# Side-chain replacements in a nanobody designed against phage T7 gp13

The target was the probable scaffold protein gp13 of Escherichia phage T7.

Target sequence: MMTIRPTKSTDFEVFTPAHHDILEAKAAGIEPSFPDASECVTLSLYGFPLAIGGNCGDQCWFVTSDQVWRLSGKAKRKFRKLIMEYRDKMLEKYDTLWNYVWVGNTSHIRFLKTIGAVFHEEYTRDGQFQLFTITKGG

Starting nanobody, numbered sequentially rather than by an antibody scheme: QWQLVESGGGLVQAGGSLRLSCTASGFTSDIARMGWYRQTAGNEREWVAFIFVPGYTKYADSVKGRFTISRDNAKNTVYLQMNSLKPEDTAVYYCAADSMLPPRVSWGQGTPVTVSS

Structure prediction before any mutation:
Amino acid sequence: MMTIRPTKSTDFEVFTPAHHDILEAKAAGIEPSFPDASECVTLSLYGFPLAIGGNCGDQCWFVTSDQVWRLSGKAKRKFRKLIMEYRDKMLEKYDTLWNYVWVGNTSHIRFLKTIGAVFHEEYTRDGQFQLFTITKGG
Amino acid sequence: QWQLVESGGGLVQAGGSLRLSCTASGFTSDIARMGWYRQTAGNEREWVAFIFVPGYTKYADSVKGRFTISRDNAKNTVYLQMNSLKPEDTAVYYCAADSMLPPRVSWGQGTPVTVSS
């Protein structure tokens, strides 16, 4: 069973971020860390975290597990569907969701495009981070 | 963390103009977006305009064509030029700055704007 649930602190203990998400943190010049579990949600499969994310108002973020590539095509479609449901819930409150994605995180960029993200490539921050937006109807 | 200082509010006649400014000071290298919200008594804050660090802008439908947001990157200052003001623009205007990693928002203390008919 694949679901989105409130994050438990034990999720952080077993979660290994995908390689591109680690490289993204390095490109930003920061040490990767999670906020408090009470500020996060976990996309889990049979209790195992596949993604951890959250939002600060209309700014949305998530990090995928290094295990996501192992998912079947059917499981990947369910994963995407759950992320789209979360997206739609956030869009009930906000006109536009946004964040930056490291230009080297190509798998994340491709995924975000499938859920309605528009990349504003002419507005790349520091030559390394692309702004994307997601709006209603997208 | 940075601190935000707004200025430029006040009383103005309908059809008039005001220019709000907001300066971010402190540790500002992480700013991803700056912008303005407004709030009337008894209501939630509503967004007005945003400018992202590379220059991309967004406006609420109620202010498009009348308000312009801009940024002076050298001073970490954002401006809101408010033209053709209407009584319904009366509100306390709050500056906000959003960080990139981790996502976090900081707020100014607000600057009141009153538009009289």

Every structure and effect reported here came from computational prediction, not measurement.

## P103R

Model output for P103R indicated impaired binding. In the binder's CDR3, P103 had rested against target Q59 and W61. Arginine instead reached target P35 and C56 and formed a salt bridge with E39, while binder S99 lost its backbone hydrogen bond to target Q59. The new contacts apparently did not repay those losses. The starting design remained the baseline.

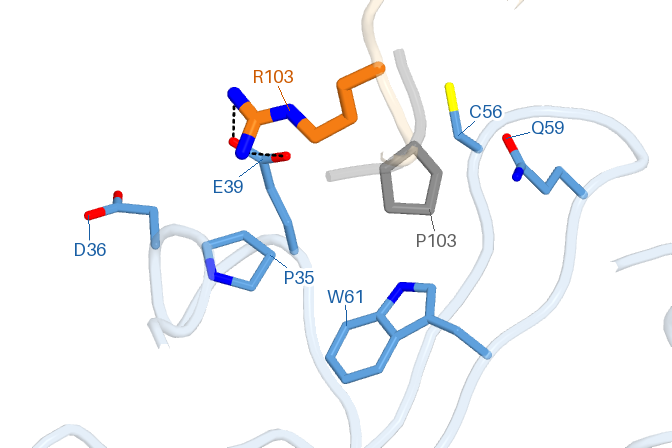
P103R, with the old side chain gray, the new one orange, and target P35, E39, C56, Q59 and W61 blue. Only one of the repeated predictions is pictured each time, with dashes for its possible hydrogen bonds; the description keeps to bonds found in a majority of the models.

## I31W

With I31W, the binder's predicted hold on the target loosened. In CDR1, I31 had only grazed target R125. The much larger tryptophan could not be placed reliably, so the contacts offered no explanation.

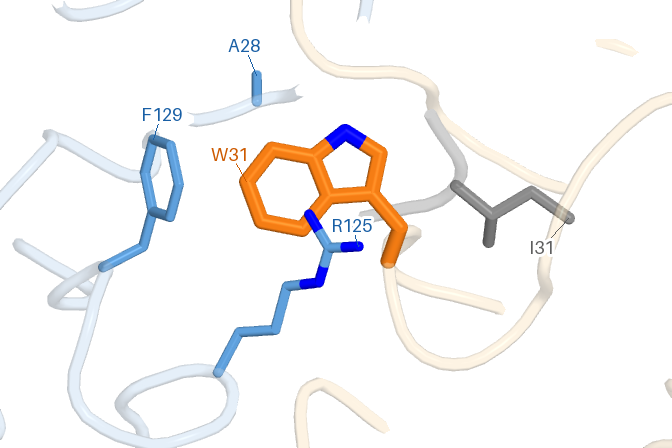
I31W near target A28, R125 and F129, with the old binder laid onto the new pose.

## D30Q/F52Y/P103W

For the D30Q/F52Y/P103W candidate, modelled binding persisted about unchanged, and the baseline was kept. Binder Q30 stayed peripheral, Y52 in CDR2 retained the packing against target W98 and L131, and W103 covered target Q59 and W61 as proline had. Preserving these contacts plausibly explained the tolerance.

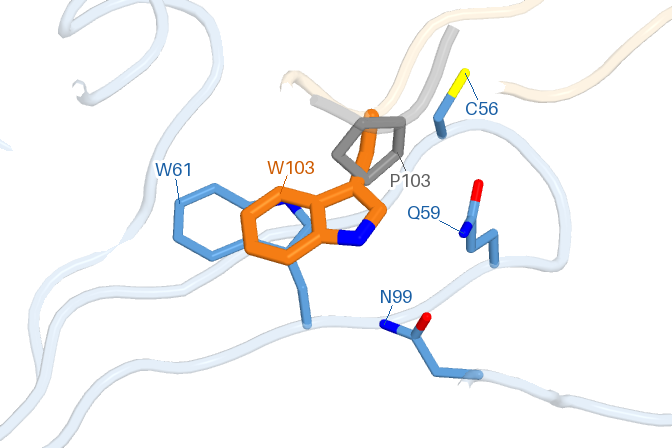
P103W beside target C56, Q59, W61 and N99.

## D98N

The sequence containing D98N was predicted to bind more tightly. This CDR3 residue still lay against target W98 and now also hydrogen-bonded to target Q59. Asparagine matches aspartate in size but removes the charge and adds a hydrogen-bond donor, either of which may have helped. This candidate became the baseline.

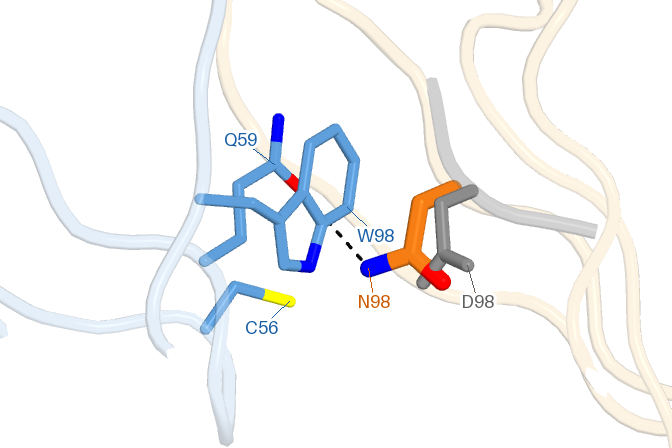
D98N beside target C56, Q59 and W98.

## N98W/M100S/P103W

Assessed by the model, N98W/M100S/P103W bound far less strongly than the baseline. Binder N98 had bonded to target Q59, and M100 had lain against target Y100, R125 and F129. None of the new residues had a dependable position. Since W103 had been tolerated earlier, suspicion fell on added bulk at 98 or lost packing at 100.

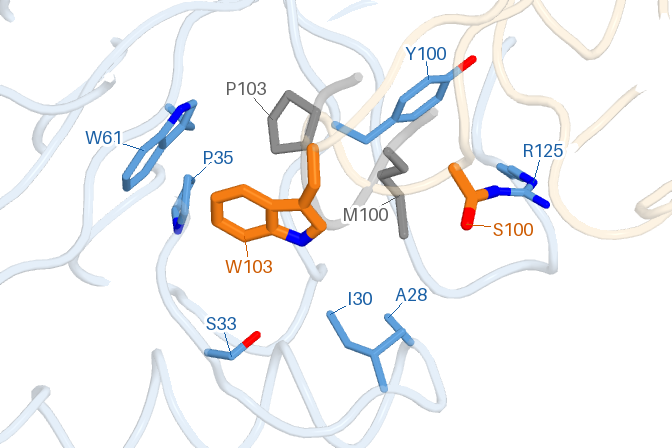
P103W and M100S among target I30, P35, W61, Y100 and R125.

## F52H/K58Q/P103R

Predicted affinity after F52H/K58Q/P103R was reduced. Binder H52 and Q58 both hydrogen-bonded to target D58, but position 52 lost target L131, and R103 left target Q59 and W61 for S33, F34 and P35. The binder shifted, shedding packing at its A32, Y56 and N98, which the new polar contacts seemingly could not offset.

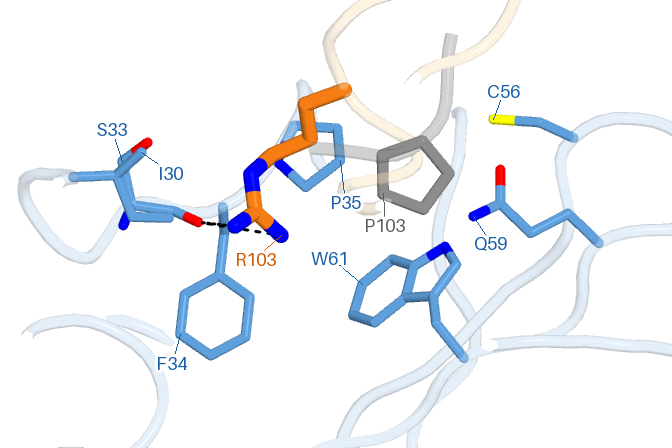
P103R with target S33, F34, P35, Q59 and W61.

## Y56L

Model output for Y56L showed essentially unaltered binding. In CDR2, tyrosine had met target H120 and L131, whereas leucine met E122. New contacts from binder M100 to target T124 and from binder L101 to target A28 may have compensated. The replacement was not kept.

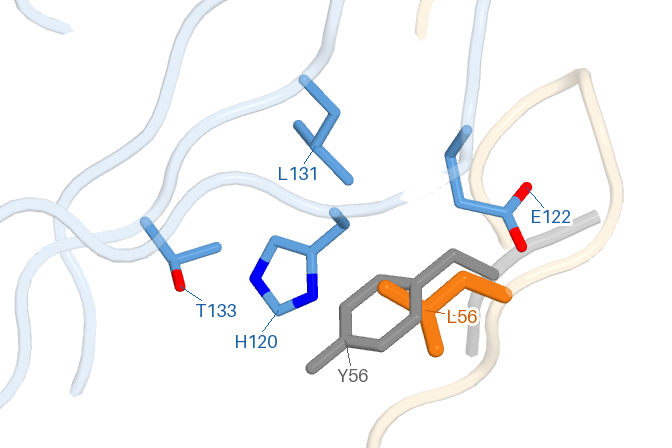
Y56L near target H120, E122, L131 and T133.

## F52V

With F52V, the computed hold on the target was about the same. The smaller valine kept target W98 and exchanged L131 for Y100. The binder shifted, gaining CDR1 contacts with target A28 and I30 while losing packing elsewhere, apparently an even trade. The baseline retained F52.

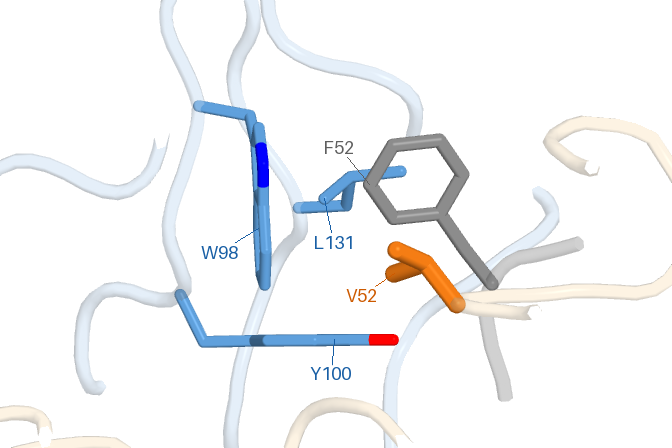
F52V beside target W98, Y100 and L131.

## P103L

For the P103L candidate, predicted binding deteriorated sharply. Leucine could not be located with confidence, leaving the fate of the contacts with target Q59 and W61 unknown. Proline's rigidity may have helped CDR3, although the tolerated W103 combination showed that it was not indispensable.

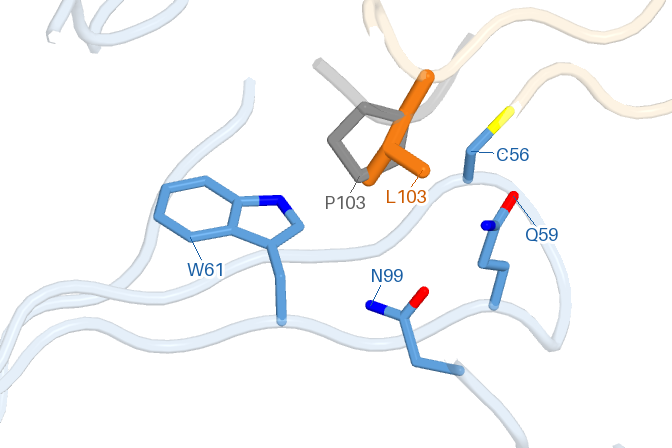
P103L near target C56, Q59, W61 and N99.

## F52H/L101R/P103R

The sequence containing F52H/L101R/P103R bound more tightly in the model. Binder H52 kept target W98 and L131 and added a hydrogen bond to target Y100, which phenylalanine's ring cannot form. R101 still lay against target I30, and R103 only skimmed the surface while binder P102 took over target W61.

F52H and P103R had fared worse alongside K58Q, so context evidently mattered, and no single replacement could be credited. All three joined D98N in the baseline.

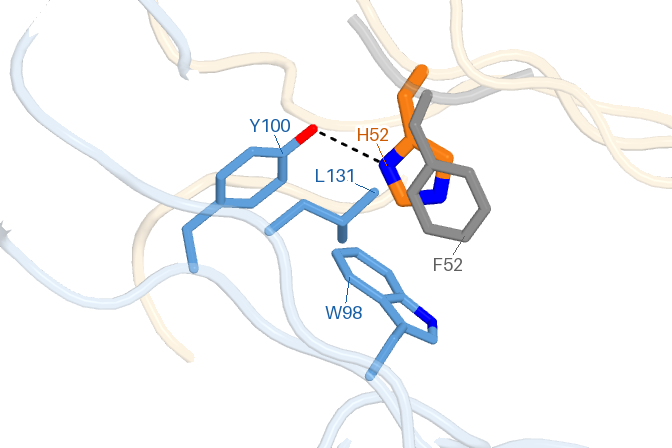
F52H beside target W98, Y100 and L131.

## H52F/Y56F/R104K

The H52F/Y56F/R104K candidate was computed to bind about as strongly as the baseline, which was retained. Position 52 lost its hydrogen bond to target Y100, position 56 its contact with target T133, and position 104 its salt bridge with target E39. New hydrogen bonds from binder A32 and W47 to target Y100 and D95, respectively, may have balanced this.

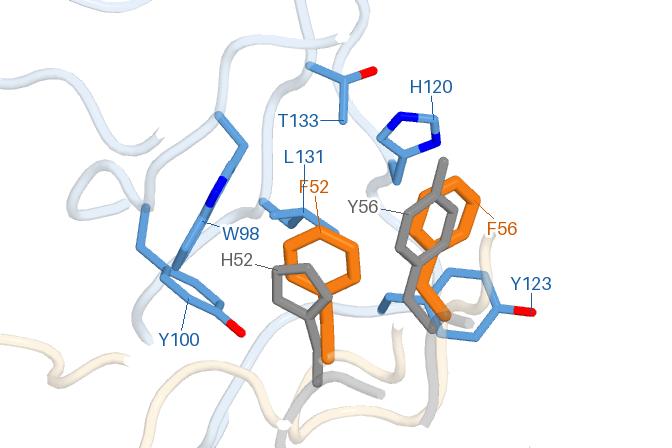
Y56F and H52F among target W98, Y100, H120, Y123, L131 and T133.

## R104N

Expected affinity after R104N was about unchanged. Asparagine gave up the CDR3 salt bridge with target E39 and merely brushed that residue and C56, suggesting that the ion pair contributed little. The baseline kept R104.

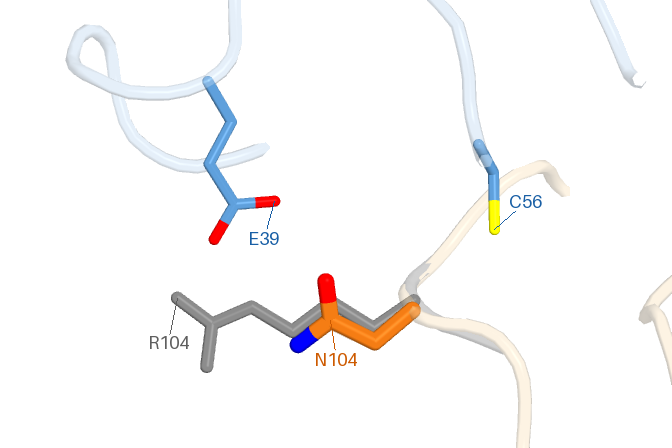
R104N near target E39 and C56.

## P102Y

Model output for P102Y pointed to impaired binding. Proline had sat against target W61, whereas tyrosine turned to target I30. Binder R101 gained a salt bridge with target E24, but losing the W61 contact, or proline's restraint on the loop, probably cost more.

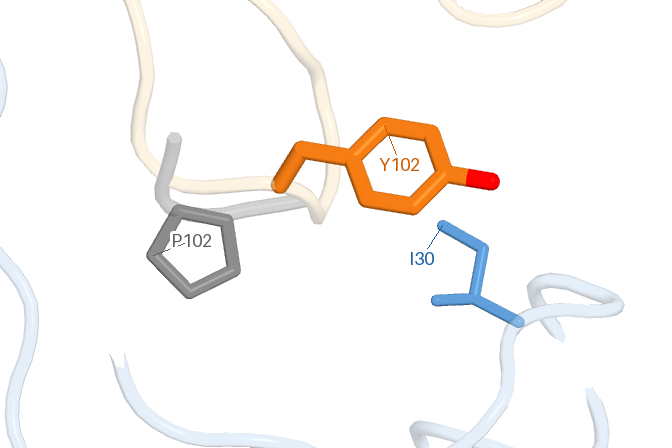
P102Y near target I30, with the old binder laid onto the new pose.

## V53I/K58Q/M100L

With V53I/K58Q/M100L, the predicted hold was roughly unchanged. Position 53 left target R125, Q58 lacked lysine's bonds to target D95 and T96, and L100 kept target R125 but not Y100 or F129. Binder W47 gained a hydrogen bond to target D95 and binder P54 reached target T124, perhaps compensating. The baseline stayed as it was.

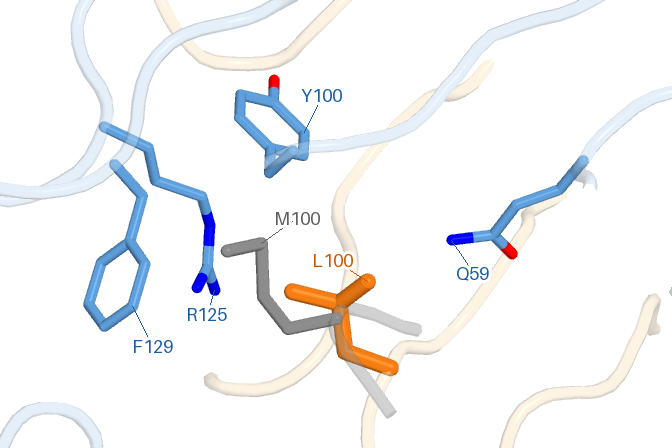
M100L with target Q59, Y100, R125 and F129.

## Y56F

For the Y56F candidate, modelled binding deteriorated. The ring kept target H120, Y123 and L131 but lost T133, and binder H52 lost its hydrogen bond to target Y100. The hydroxyl may have helped seat CDR2 when histidine occupied position 52, as both candidates that tolerated losing Y56 carried F52.

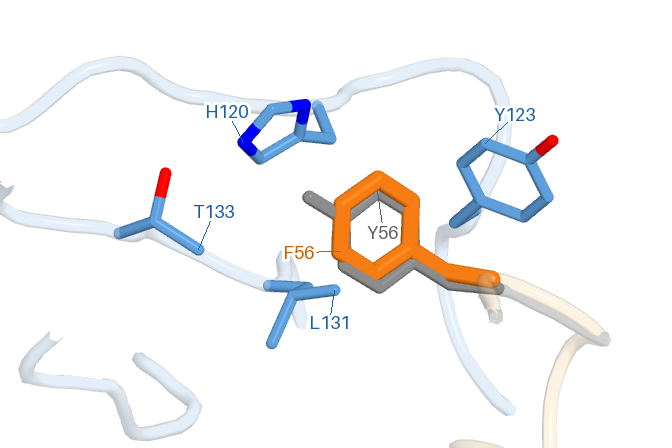
Y56F beside target H120, Y123, L131 and T133.

## Y56L/N98Y/M100F

The sequence containing Y56L/N98Y/M100F was predicted to bind far more loosely. The original residues had engaged target Y123, Q59 and R125, among others, but their replacements were too uncertainly placed to interpret. As with N98W, a large aromatic at binder position 98 accompanied a steep decline, though again alongside other changes.

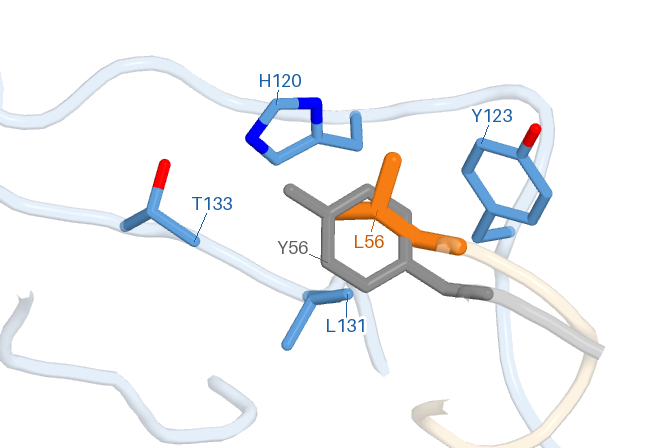
Y56L near target H120, Y123, L131 and T133.

## K58Q/M100L/V105I

In the prediction, K58Q/M100L/V105I bound more strongly than the baseline. In CDR3, V105 had scarcely reached target C56, and the longer isoleucine settled against it. Q58 and L100 again made fewer contacts than their predecessors. Target Q59 lost its hydrogen bonds to binder N98 and S99 but gained packing from binder R103.

K58Q/M100L had been neutral alongside V53I, which pointed to I105, although it was never tested alone. This candidate became the baseline.

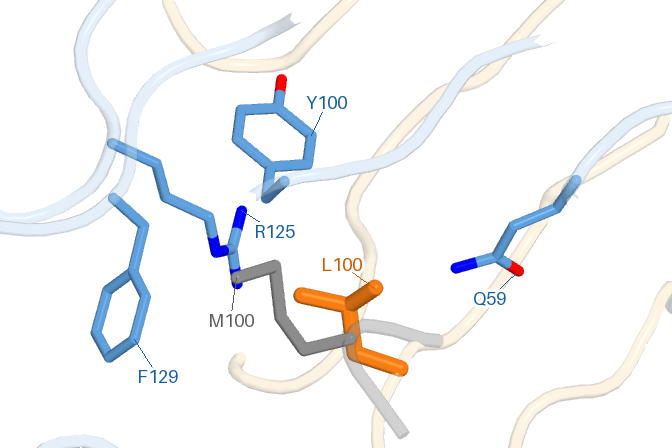
M100L beside target Q59, Y100, R125 and F129.

## R33H/P54V/R101Y

Computed affinity after R33H/P54V/R101Y was greatly reduced. In CDR1, H33 offered target D58 a hydrogen bond in place of a salt bridge. In CDR2, V54 kept target Y123 but lost Y100, T124 and R125, while binder Y101 added target A28 to its contact with I30. The lost charge pair and proline packing were plausible causes, though neither was isolated.

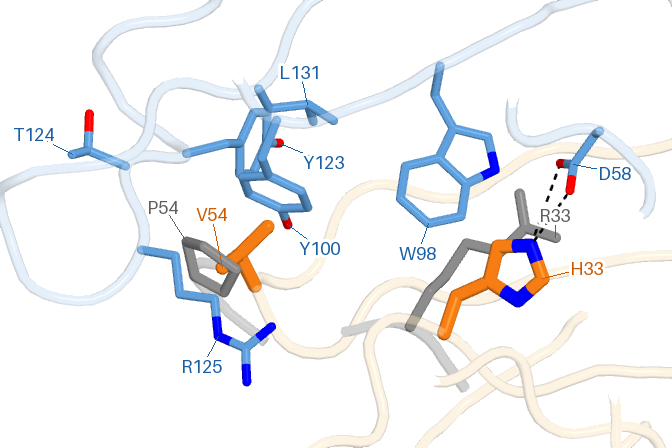
P54V and R33H among target D58, W98, Y100, Y123, T124 and R125.

## D30Y/I31P/Q58T

Model output for D30Y/I31P/Q58T indicated impaired binding. Binder Y30 engaged target R125 and D126, P31 preserved the backbone hydrogen bond to R125, and T58 made no consistent contact. These CDR1 gains may have been outweighed as binder P54 lost target Y100 and T124, and binder W47 its bond to target D95.

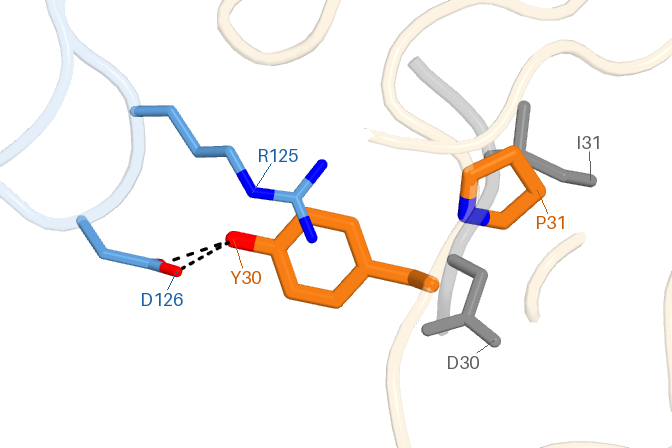
D30Y and I31P beside target R125 and D126.

## The final design and what gp13 favored

The best candidate carried F52H/K58Q/D98N/M100L/L101R/P103R/V105I. Its interface was confidently modelled, and its predicted binding was far better than that of the start.

Final sequence: QWQLVESGGGLVQAGGSLRLSCTASGFTSDIARMGWYRQTAGNEREWVAFIHVPGYTQYADSVKGRFTISRDNAKNTVYLQMNSLKPEDTAVYYCAANSLRPRRISWGQGTPVTVSS

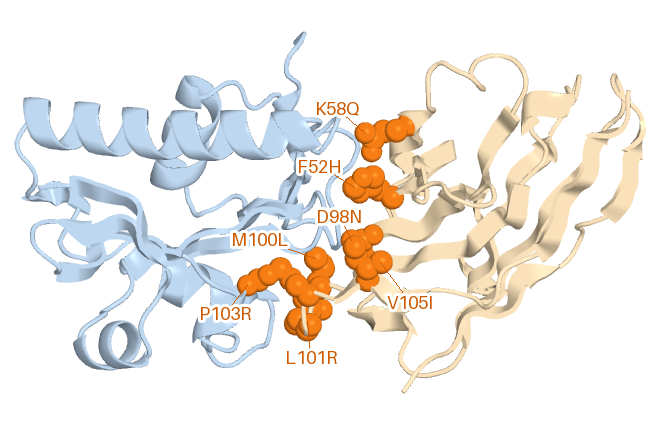
The final complex, with the target pale blue, the binder pale orange, and side chains that differ from the start as orange spheres.

The predictions favored a binder gathered around target W98 through A32, R33, H52 and N98, with the positive R33 paired with target D58. At binder position 98, a small neutral amide was preferred to aspartate, the only gain traced to a single replacement.

In CDR2, they favored a compact proline at 54 against target Y100 and Y123 to R125. Position 52 accepted several side chains, but histidine there did best with tyrosine at 56, spanning target H120, Y123, L131 and T133. In CDR3, the favored combination placed aliphatic side chains at 100 and 105 against target R125 and C56, with proline at 102 between two arginines. Salt bridges from binder positions 58 and 104 appeared dispensable.

The predictions disfavored I31W, P102Y, P103L, and P103R on its own. They also strongly disfavored combinations that put a large aromatic at binder position 98 or removed R33 and P54 together.